Substitutions in a nanobody against a MoaD/ThiS family protein

A glutamate on one of the target's helices lies where all three CDR loops of the starting nanobody meet. The target is a MoaD/ThiS family protein from Nesterenkonia, possibly a single domain of it. Every structure and binding outcome here comes from computational prediction, and none is measured.

Target sequence: MGAVTVRLYAAAAEAAGTHQLSVELSSSPMALQQLLTELNETASVGRAPVADAGRVPSLERVCAQSSFLINGTRAPVSRGQVTIGDVVDVLPPFAGG

Starting nanobody: QVQLQESGGGLVQAGGSLRLSCAVSGSISSFSALDWYRQAPGKQRELVASLINGRVIVYADSVKGRFTITRDNAKNTVYLQMNSLKPEDTAVYYCHAGRRGPEDPSIRYDYWGQGTQVTVSS

Folding the sequences together gives this model.
């Protein structure tokens, strides 16, 4: 069983509590939209019981406003496909600055 | 009502193994996400492993190849097998189960255990 690497930046990393995930695929290829839908089922650290003041947005909310690269190439959610060995970068909107 | 209870934590030497268990009061097949998180002192709680819809498995890169998440539906239990443990794996490990509302999928329900301490000595 092979995996896709998901790299999480900025607010996405904060929401997941980590900068990089390995996602094992039961079938390949997988639509990018499906990958994101599955990842959105996990909890975010912002809903953890130890700190209700965690105003970190959920991974779902961050991803809904993010752009994505597959192996360095911009991929729209509606058409993107991932296969075993791919690297997906999750790029939230940049904070001004 | 839904209760998650972790067990199996403890003190172990580096290179050793532990298996964490999370007993769920209710059918684990009703949850779309079954997860393990960990939190070391002074650090943000981080995702360790997820089993999503019974088929998609996610690992934080730092534990890939060393940790394995599994479940036993008949026992309503989620497991985290932890091999090749390192001192940086020292943390409180939390079980989490998540699901969406049956009438409004935009509503999410999140259930957390109280945590079990894992300490890895060098």
């Amino acid at each position: 069983m092979g995996a896709v690497t998901v790299r999480l930046y900025a607010a996405a990393a904060e929401a997941a509590g980590t900068h990089q995930l390995s996602v094992e695929l039961s079938s390949s290829p997988m639509a990018l939209q499906q990958l994101l839908t599955e990842l959105n089922e996990t909890a975010s650290v912002g809903r953890a019981p130890v700190a209700d003041a965690g105003r970190v947005p959920s991974l779902e909310r961050v991803c809904a406003q993010s752009s994505f690269l597959i192996n360095g190439t911009r991929a729209p959610v509606s058409r993107g496909q991932v296969t075993i060995g791919d690297v997906v970068d999750v790029l939230p909107p940049f904070a001004g600055g | 009502q839904v209760q998650l209870q972790e067990s199996g934590g403890g003190l172990v030497q580096a290179g050793g193994s532990l298996r964490l268990s999370c007993a769920v009061s209710g059918s684990i097949s009703s949850f779309s996400a079954l997860d393990w998180y960990r939190q070391a002192p002074g650090k943000q709680r981080e995702l360790v492993a997820s089993l999503i819809n019974g088929r998609v498995i996610v690992y934080a890169d730092s534990v890939k190849g060393r940790f394995t998440i599994t479940r036993d539906n008949a026992k309503n239990t989620v497991y985290l097998q932890m091999n090749s443990l390192k001192p940086e794996d020292t943390a409180v490990y939390y079980c989490h189960a998540g699901r969406r509302g049956p009438e409004d999928p935009s509503i999410r329900y999140d259930y957390w255990g109280q945590g079990t301490q894992v300490t890895v000595s060098s």

Residues are numbered sequentially along each chain, without an antibody numbering scheme. The glutamate is the target's E41, and E38 lies on the same helix. Nearby, the binder's CDR2 and adjoining framework pair backbone to backbone with the target strand carrying Q20, S22 and E24. Each trial changes the parent, meaning the best design up to that point.

What does G101->D do in the binder's CDR3? Predicted binding is essentially unchanged, and the parent stays. Neither glycine nor aspartate keeps a lasting contact with the target, so the added charge seems to have nothing to act on. The binder's R45 loses touch with target V50 at no evident cost.

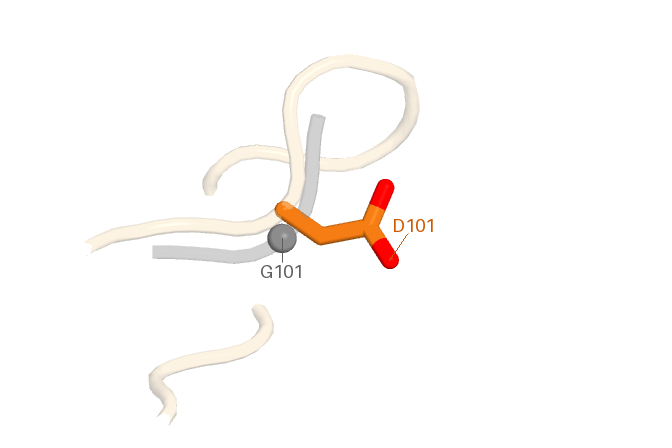
G101->D, with no target residue near enough to draw; in the close-ups the old side chain is gray, the new one orange and target residues blue. The close-ups each come from a single predicted structure, whose polar contacts are dashed; some don't hold up in repeat predictions, and the text doesn't count them.

How does G54->D in CDR2 fare? The variant is predicted to bind more tightly and becomes the parent. Glycine makes no regular contact, and aspartate only grazes target S26. The larger change is next door, where the binder's R55 gains backbone hydrogen bonds to S26 and leans against target E38, although a few nonpolar contacts disappear elsewhere. Aspartate may help indirectly, by settling the loop into a shape that extends the backbone pairing.

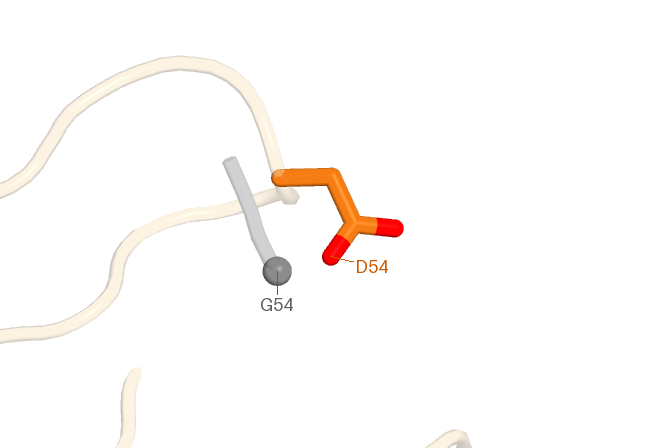
G54->D, with no target residue close enough to be shown.

What follows from combining I57->R in CDR2 with R108->Y in CDR3? By the model, this variant is far less likely to bind, and it is dropped. In the parent, I57 pairs its backbone with target E24. The binder's R108 forms a salt bridge with target E41 and hydrogen-bonds to the backbone of N40 and E41, despite lying near the like charge of target R47. The variant cannot be placed reliably on the target. Tyrosine lacks the charge for that salt bridge, but either substitution could be responsible.

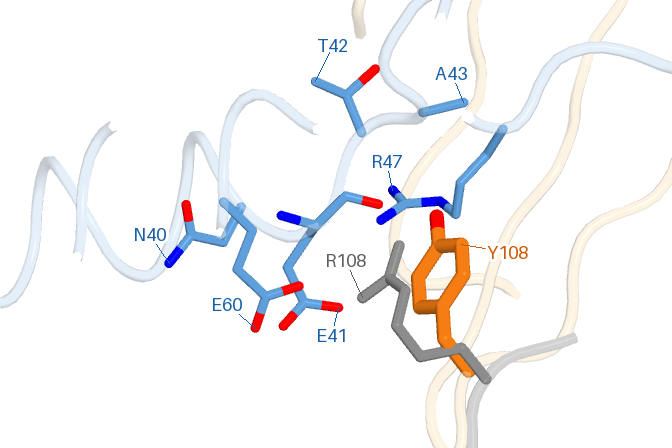
R108->Y laid onto the parent's pose, with target N40, E41, T42, A43, R47 and E60.

What is the effect of S50->N in CDR2? It is computed to be strongly unfavorable, so serine stays. The small serine just brushes target T42, while with asparagine the model finds no dependable binding arrangement. So light a contact hardly accounts for the loss, which suggests that there is little room for a longer side chain.

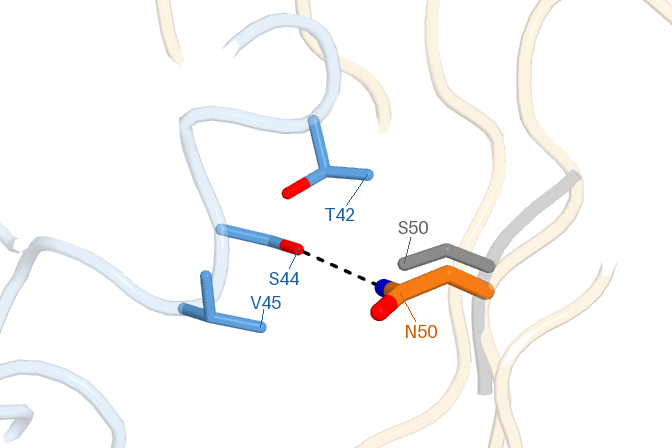
S50->N beside target T42, S44 and V45.

What happens with N53->E, also in CDR2? Predicted binding is much weaker, and the parent is kept. Asparagine hydrogen-bonds to target E38, whereas glutamate holds no contact. An amide can donate a hydrogen bond to a carboxylate. A second carboxylate normally cannot, and this one is probably repelled by the target's E38 and E41.

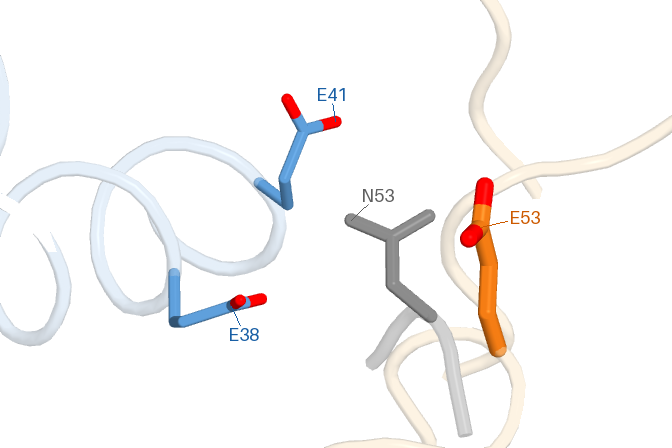
N53->E with target E38 and E41.

How does the design respond to Y59->L at the end of CDR2? It is predicted to bind much more weakly, so tyrosine remains. Both residues pair their backbone with target S22, but only the tyrosine rests against target E24. The binder's I57 picks up contact with E24, while its R55 loses the backbone bonds to target S26 and its close fit against E38. The flat ring may help hold CDR2 in line along the target strand.

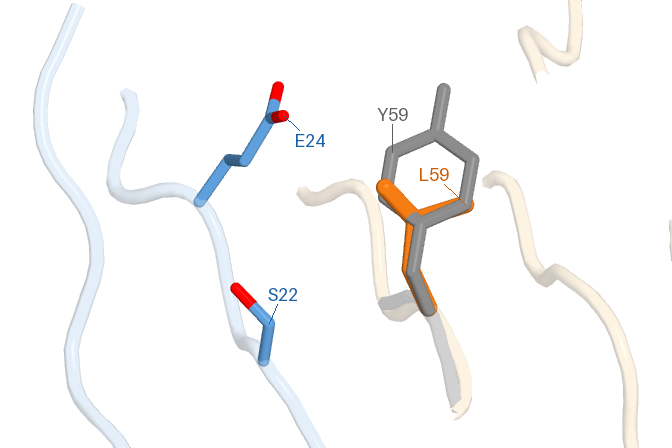
Y59->L next to target S22 and E24.

What about S32->Y in CDR1? The model makes this variant much less likely to bind, and it is set aside. Serine both touches target E41 and hydrogen-bonds to it, while tyrosine keeps only the touch. The lost bond may matter, but so may the bulk of a ring where several binder side chains already gather around one glutamate.

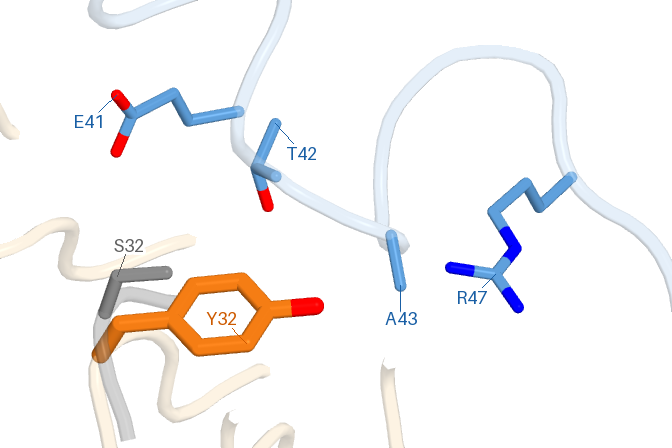
S32->Y with target E41, T42, A43 and R47.

Where does R55->K in CDR2 lead? Predicted binding is stronger, and lysine is carried into the new parent. Like arginine, it makes backbone hydrogen bonds to target S26 and lies against target E38, but the salt bridge to E38 is gone. Meanwhile the binder's V56 gains contact with target V23, and its D35 with target T42. The salt bridge appears dispensable, and the slimmer lysine may let its neighbors sit closer.

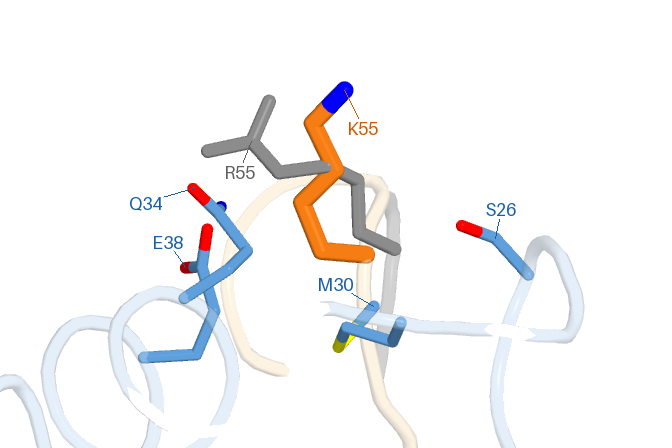
R55->K among target S26, M30, Q34 and E38.

What does V56->A do to the neighboring CDR2 position? This substitution is computed to be very unfavorable and is not kept. Valine touches target V23, M30 and E38, while alanine reaches only E38. The binder's N53 also loses its hydrogen bond to E38, and its S32 and D35 loosen against the target, although its I52 gains contact with target T42. A methyl group probably leaves a hydrophobic hollow unfilled.

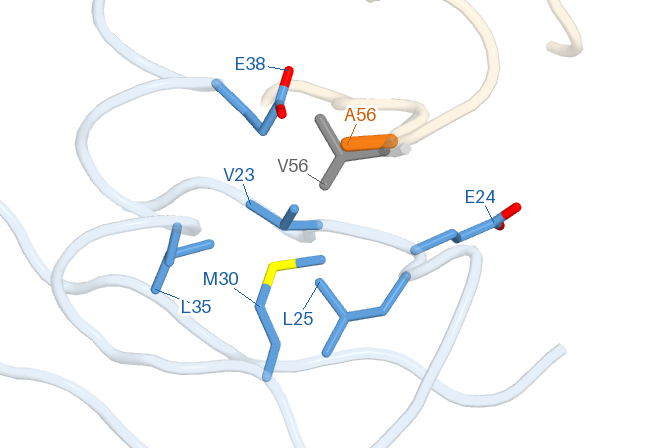
V56->A with target V23, E24, L25, M30, L35 and E38.

How does I52->E in CDR2 turn out? Binding is far less likely by the model, and the parent stands. Isoleucine lies against target E38 and E41, whose side chains have nonpolar stems as well as charged tips. The glutamate variant has no trustworthy docked position. It would put a negative charge between two others and give up nonpolar surface, a plausible reason for the loss.

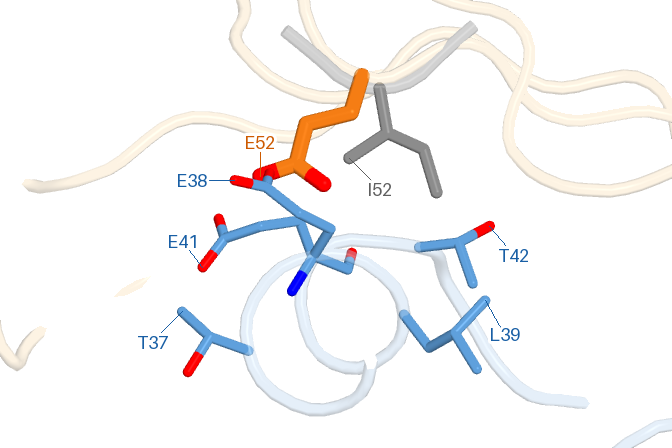
I52->E laid onto the parent's pose, with target T37, E38, L39, E41 and T42.

What comes of R100->Y in CDR3? The variant is predicted to bind far more weakly, so arginine is retained. It lies along target E41 and forms salt bridges with both E41 and E60. Tyrosine only skims target E41 and R47, and the binder's S32, D35 and R45 lose contacts too. This acidic patch seems to need a long, positively charged partner.

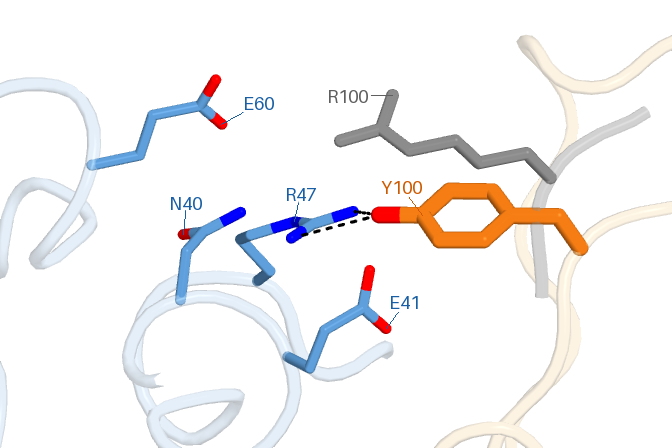
R100->Y near target N40, E41, R47 and E60.

How does A33->K in CDR1 compare with the parent? It is computed to be highly unfavorable and is discarded. Alanine sits against target E41, and with lysine the model cannot settle on a complex. Opposite charges might seem a natural match, but a spot that fits a methyl group probably cannot hold a long chain.

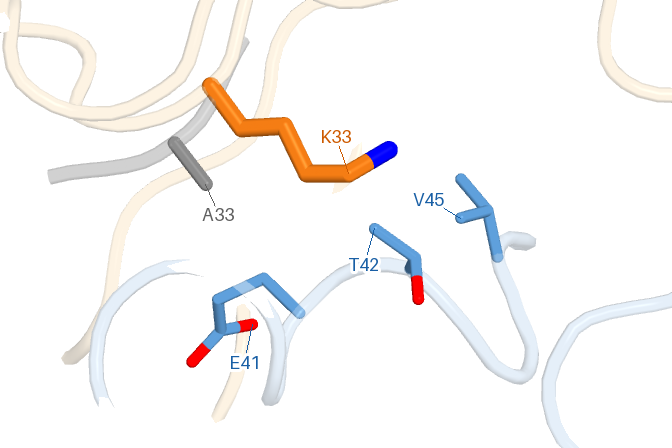
A33->K with target E41, T42 and V45.

What does S30->R change in CDR1? Predicted binding stays about level, and the parent is retained. Neither serine nor arginine engages the target consistently. Elsewhere the binder's Q44 gains a contact, while its D35, R45 and L47 lose some, with no clear net effect. A positive charge out of reach of the acidic residues appears to add little.

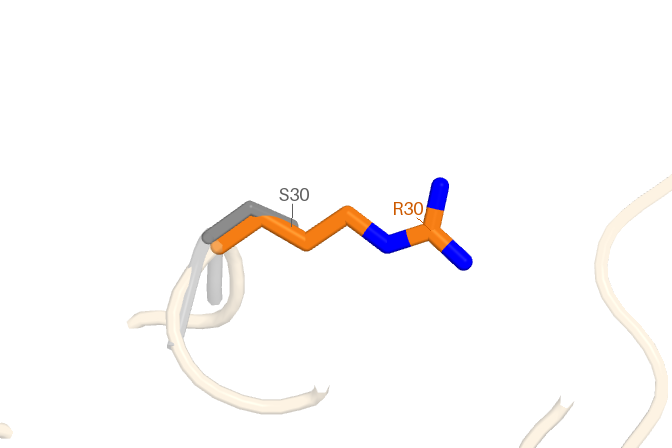
S30->R, with no target residue within drawing range.

What is the result of K55->H in CDR2? Predicted binding is weaker, so lysine stays. Histidine still lies against target E38 and adds a hydrogen bond to it, but loses the backbone bonds to target S26. The binder's V56 also parts from target V23 and M30. Together with the arginine result, this suggests that a well-seated loop matters more here than a polar bond to E38.

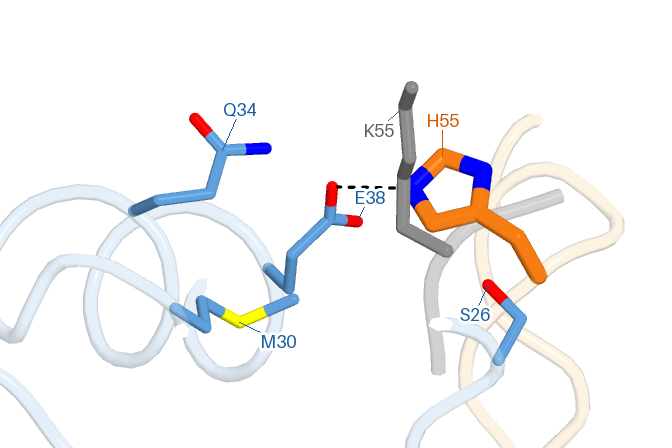
K55->H among target S26, M30, Q34 and E38.

What happens when S32->G in CDR1 is paired with I52->V in CDR2? The pair is computed to be roughly neutral and is not adopted. Valine keeps isoleucine's contacts with target E38 and E41, while glycine loses serine's hydrogen bond and scarcely reaches E41. The two effects cannot be separated. Still, the bond seems expendable in this setting, which points to bulk as the likelier problem with tyrosine at binder position 32.

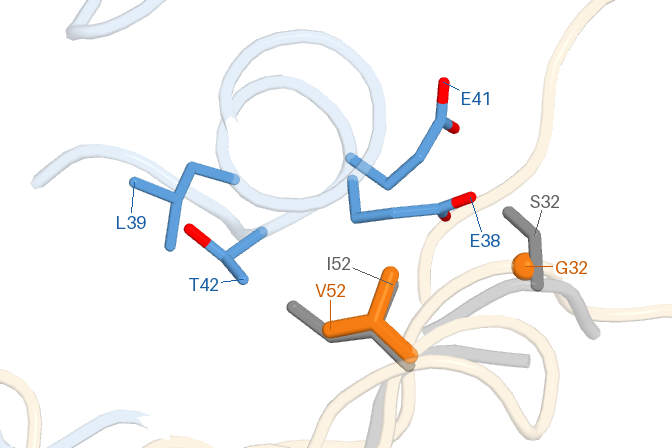
I52->V and S32->G with target E38, L39, E41 and T42.

How do S30->R in CDR1 and V56->L in CDR2 fare together? The variant is predicted to bind more tightly, and both substitutions pass into the new parent. R30 again has no lasting contact. Leucine keeps valine's contacts with target V23, M30 and E38 and extends to L25, L35 and L39. The binder's D35 also gains a hydrogen bond to the backbone of target A43, and its I57 touches target E24. Since S30->R alone is neutral on the same parent, leucine probably supplies the gain by filling the hydrophobic hollow more fully.

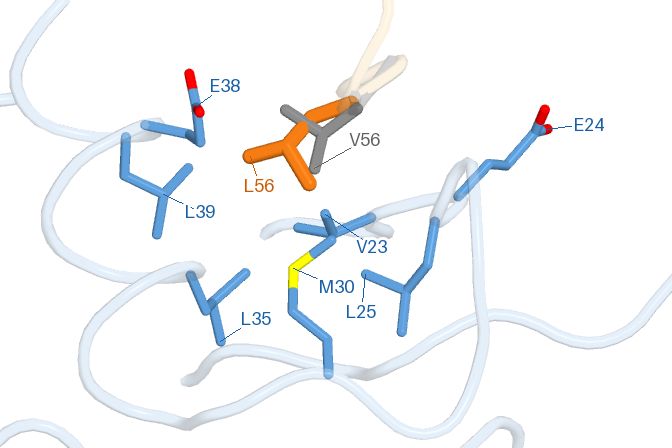
V56->L with target V23, E24, L25, M30, L35, E38 and L39.

What does D35->Y do in CDR1? By the model, the variant is much less likely to bind, and aspartate is kept. It nestles against target T42 and hydrogen-bonds both to that residue and to the backbone of A43. With tyrosine, no convincing complex emerges. A large ring is unlikely to reproduce these short polar links and may crowd the target loop.

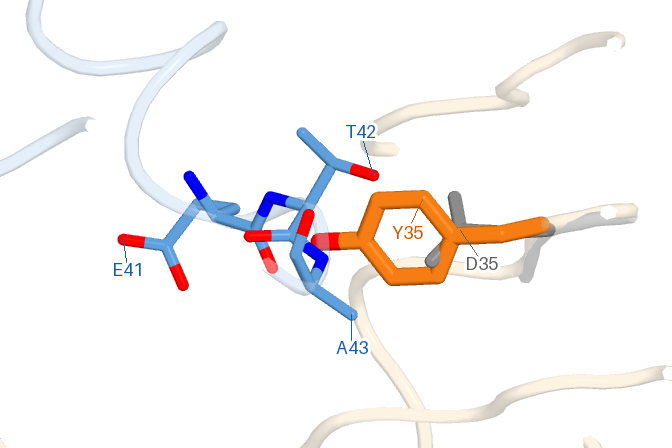
D35->Y laid onto the parent's pose, with target E41, T42 and A43.

And what of S50->L in CDR2? Predicted binding is far weaker, leaving the parent in place. Serine by now hydrogen-bonds to target T42, and the leucine variant cannot be positioned with any certainty. Leucine cannot make that bond, but polar asparagine is also strongly disfavored here, so size is the likelier common cause.

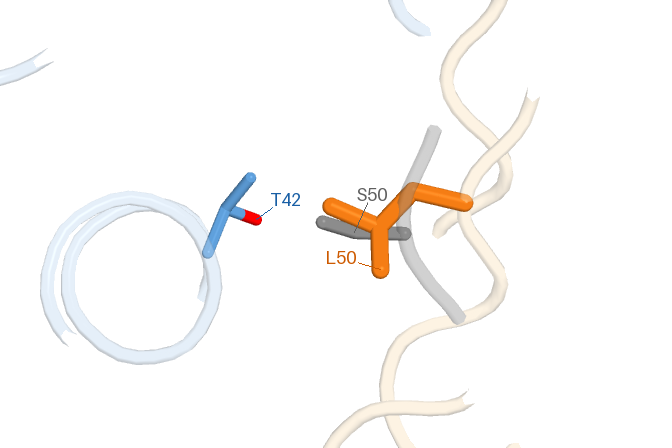
S50->L beside target T42.

The best design overall carries S30->R, G54->D, R55->K and V56->L. It is predicted to bind much more tightly than the starting nanobody, and its modelled interface is a confident one.

Final nanobody: QVQLQESGGGLVQAGGSLRLSCAVSGSISRFSALDWYRQAPGKQRELVASLINDKLIVYADSVKGRFTITRDNAKNTVYLQMNSLKPEDTAVYYCHAGRRGPEDPSIRYDYWGQGTQVTVSS

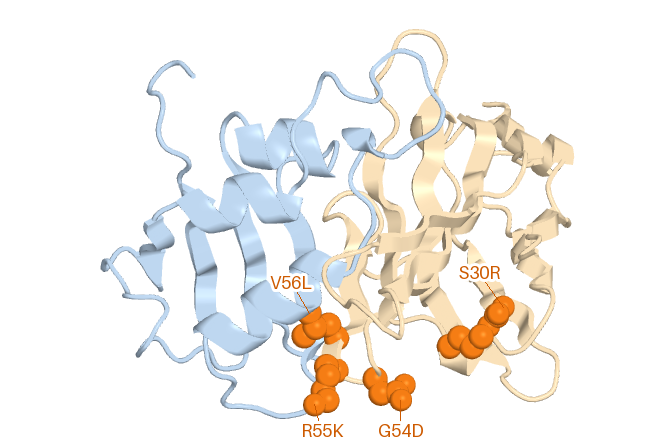
The whole final complex, with the target pale blue, the binder pale orange and the side chains that differ from the start as orange spheres.

For this target, the predictions favor a CDR2 that pairs along the strand and on to target S26, with aspartate at binder position 54, lysine at 55 and tyrosine at 59. Leucine at binder position 56 best fills the hollow lined by target V23, L25, M30, L35 and L39. Against the acidic helix, they favor a branched nonpolar residue at binder position 52, a hydrogen-bond donor such as asparagine at 53, and arginine at 100 to bridge target E41 and E60. The binder's R108 also meets E41, though its role is not isolated.

Around target E41, T42 and A43, the predictions favor compact side chains: serine or perhaps glycine at binder position 32, alanine at 33, aspartate at 35 and serine at 50. The changes to avoid are added bulk at those positions, negative charge at 52 or 53, a smaller residue at 56, and loss of the charge at 100. Binder positions 30 and 101 make no lasting contact and appear indifferent to the charges tried.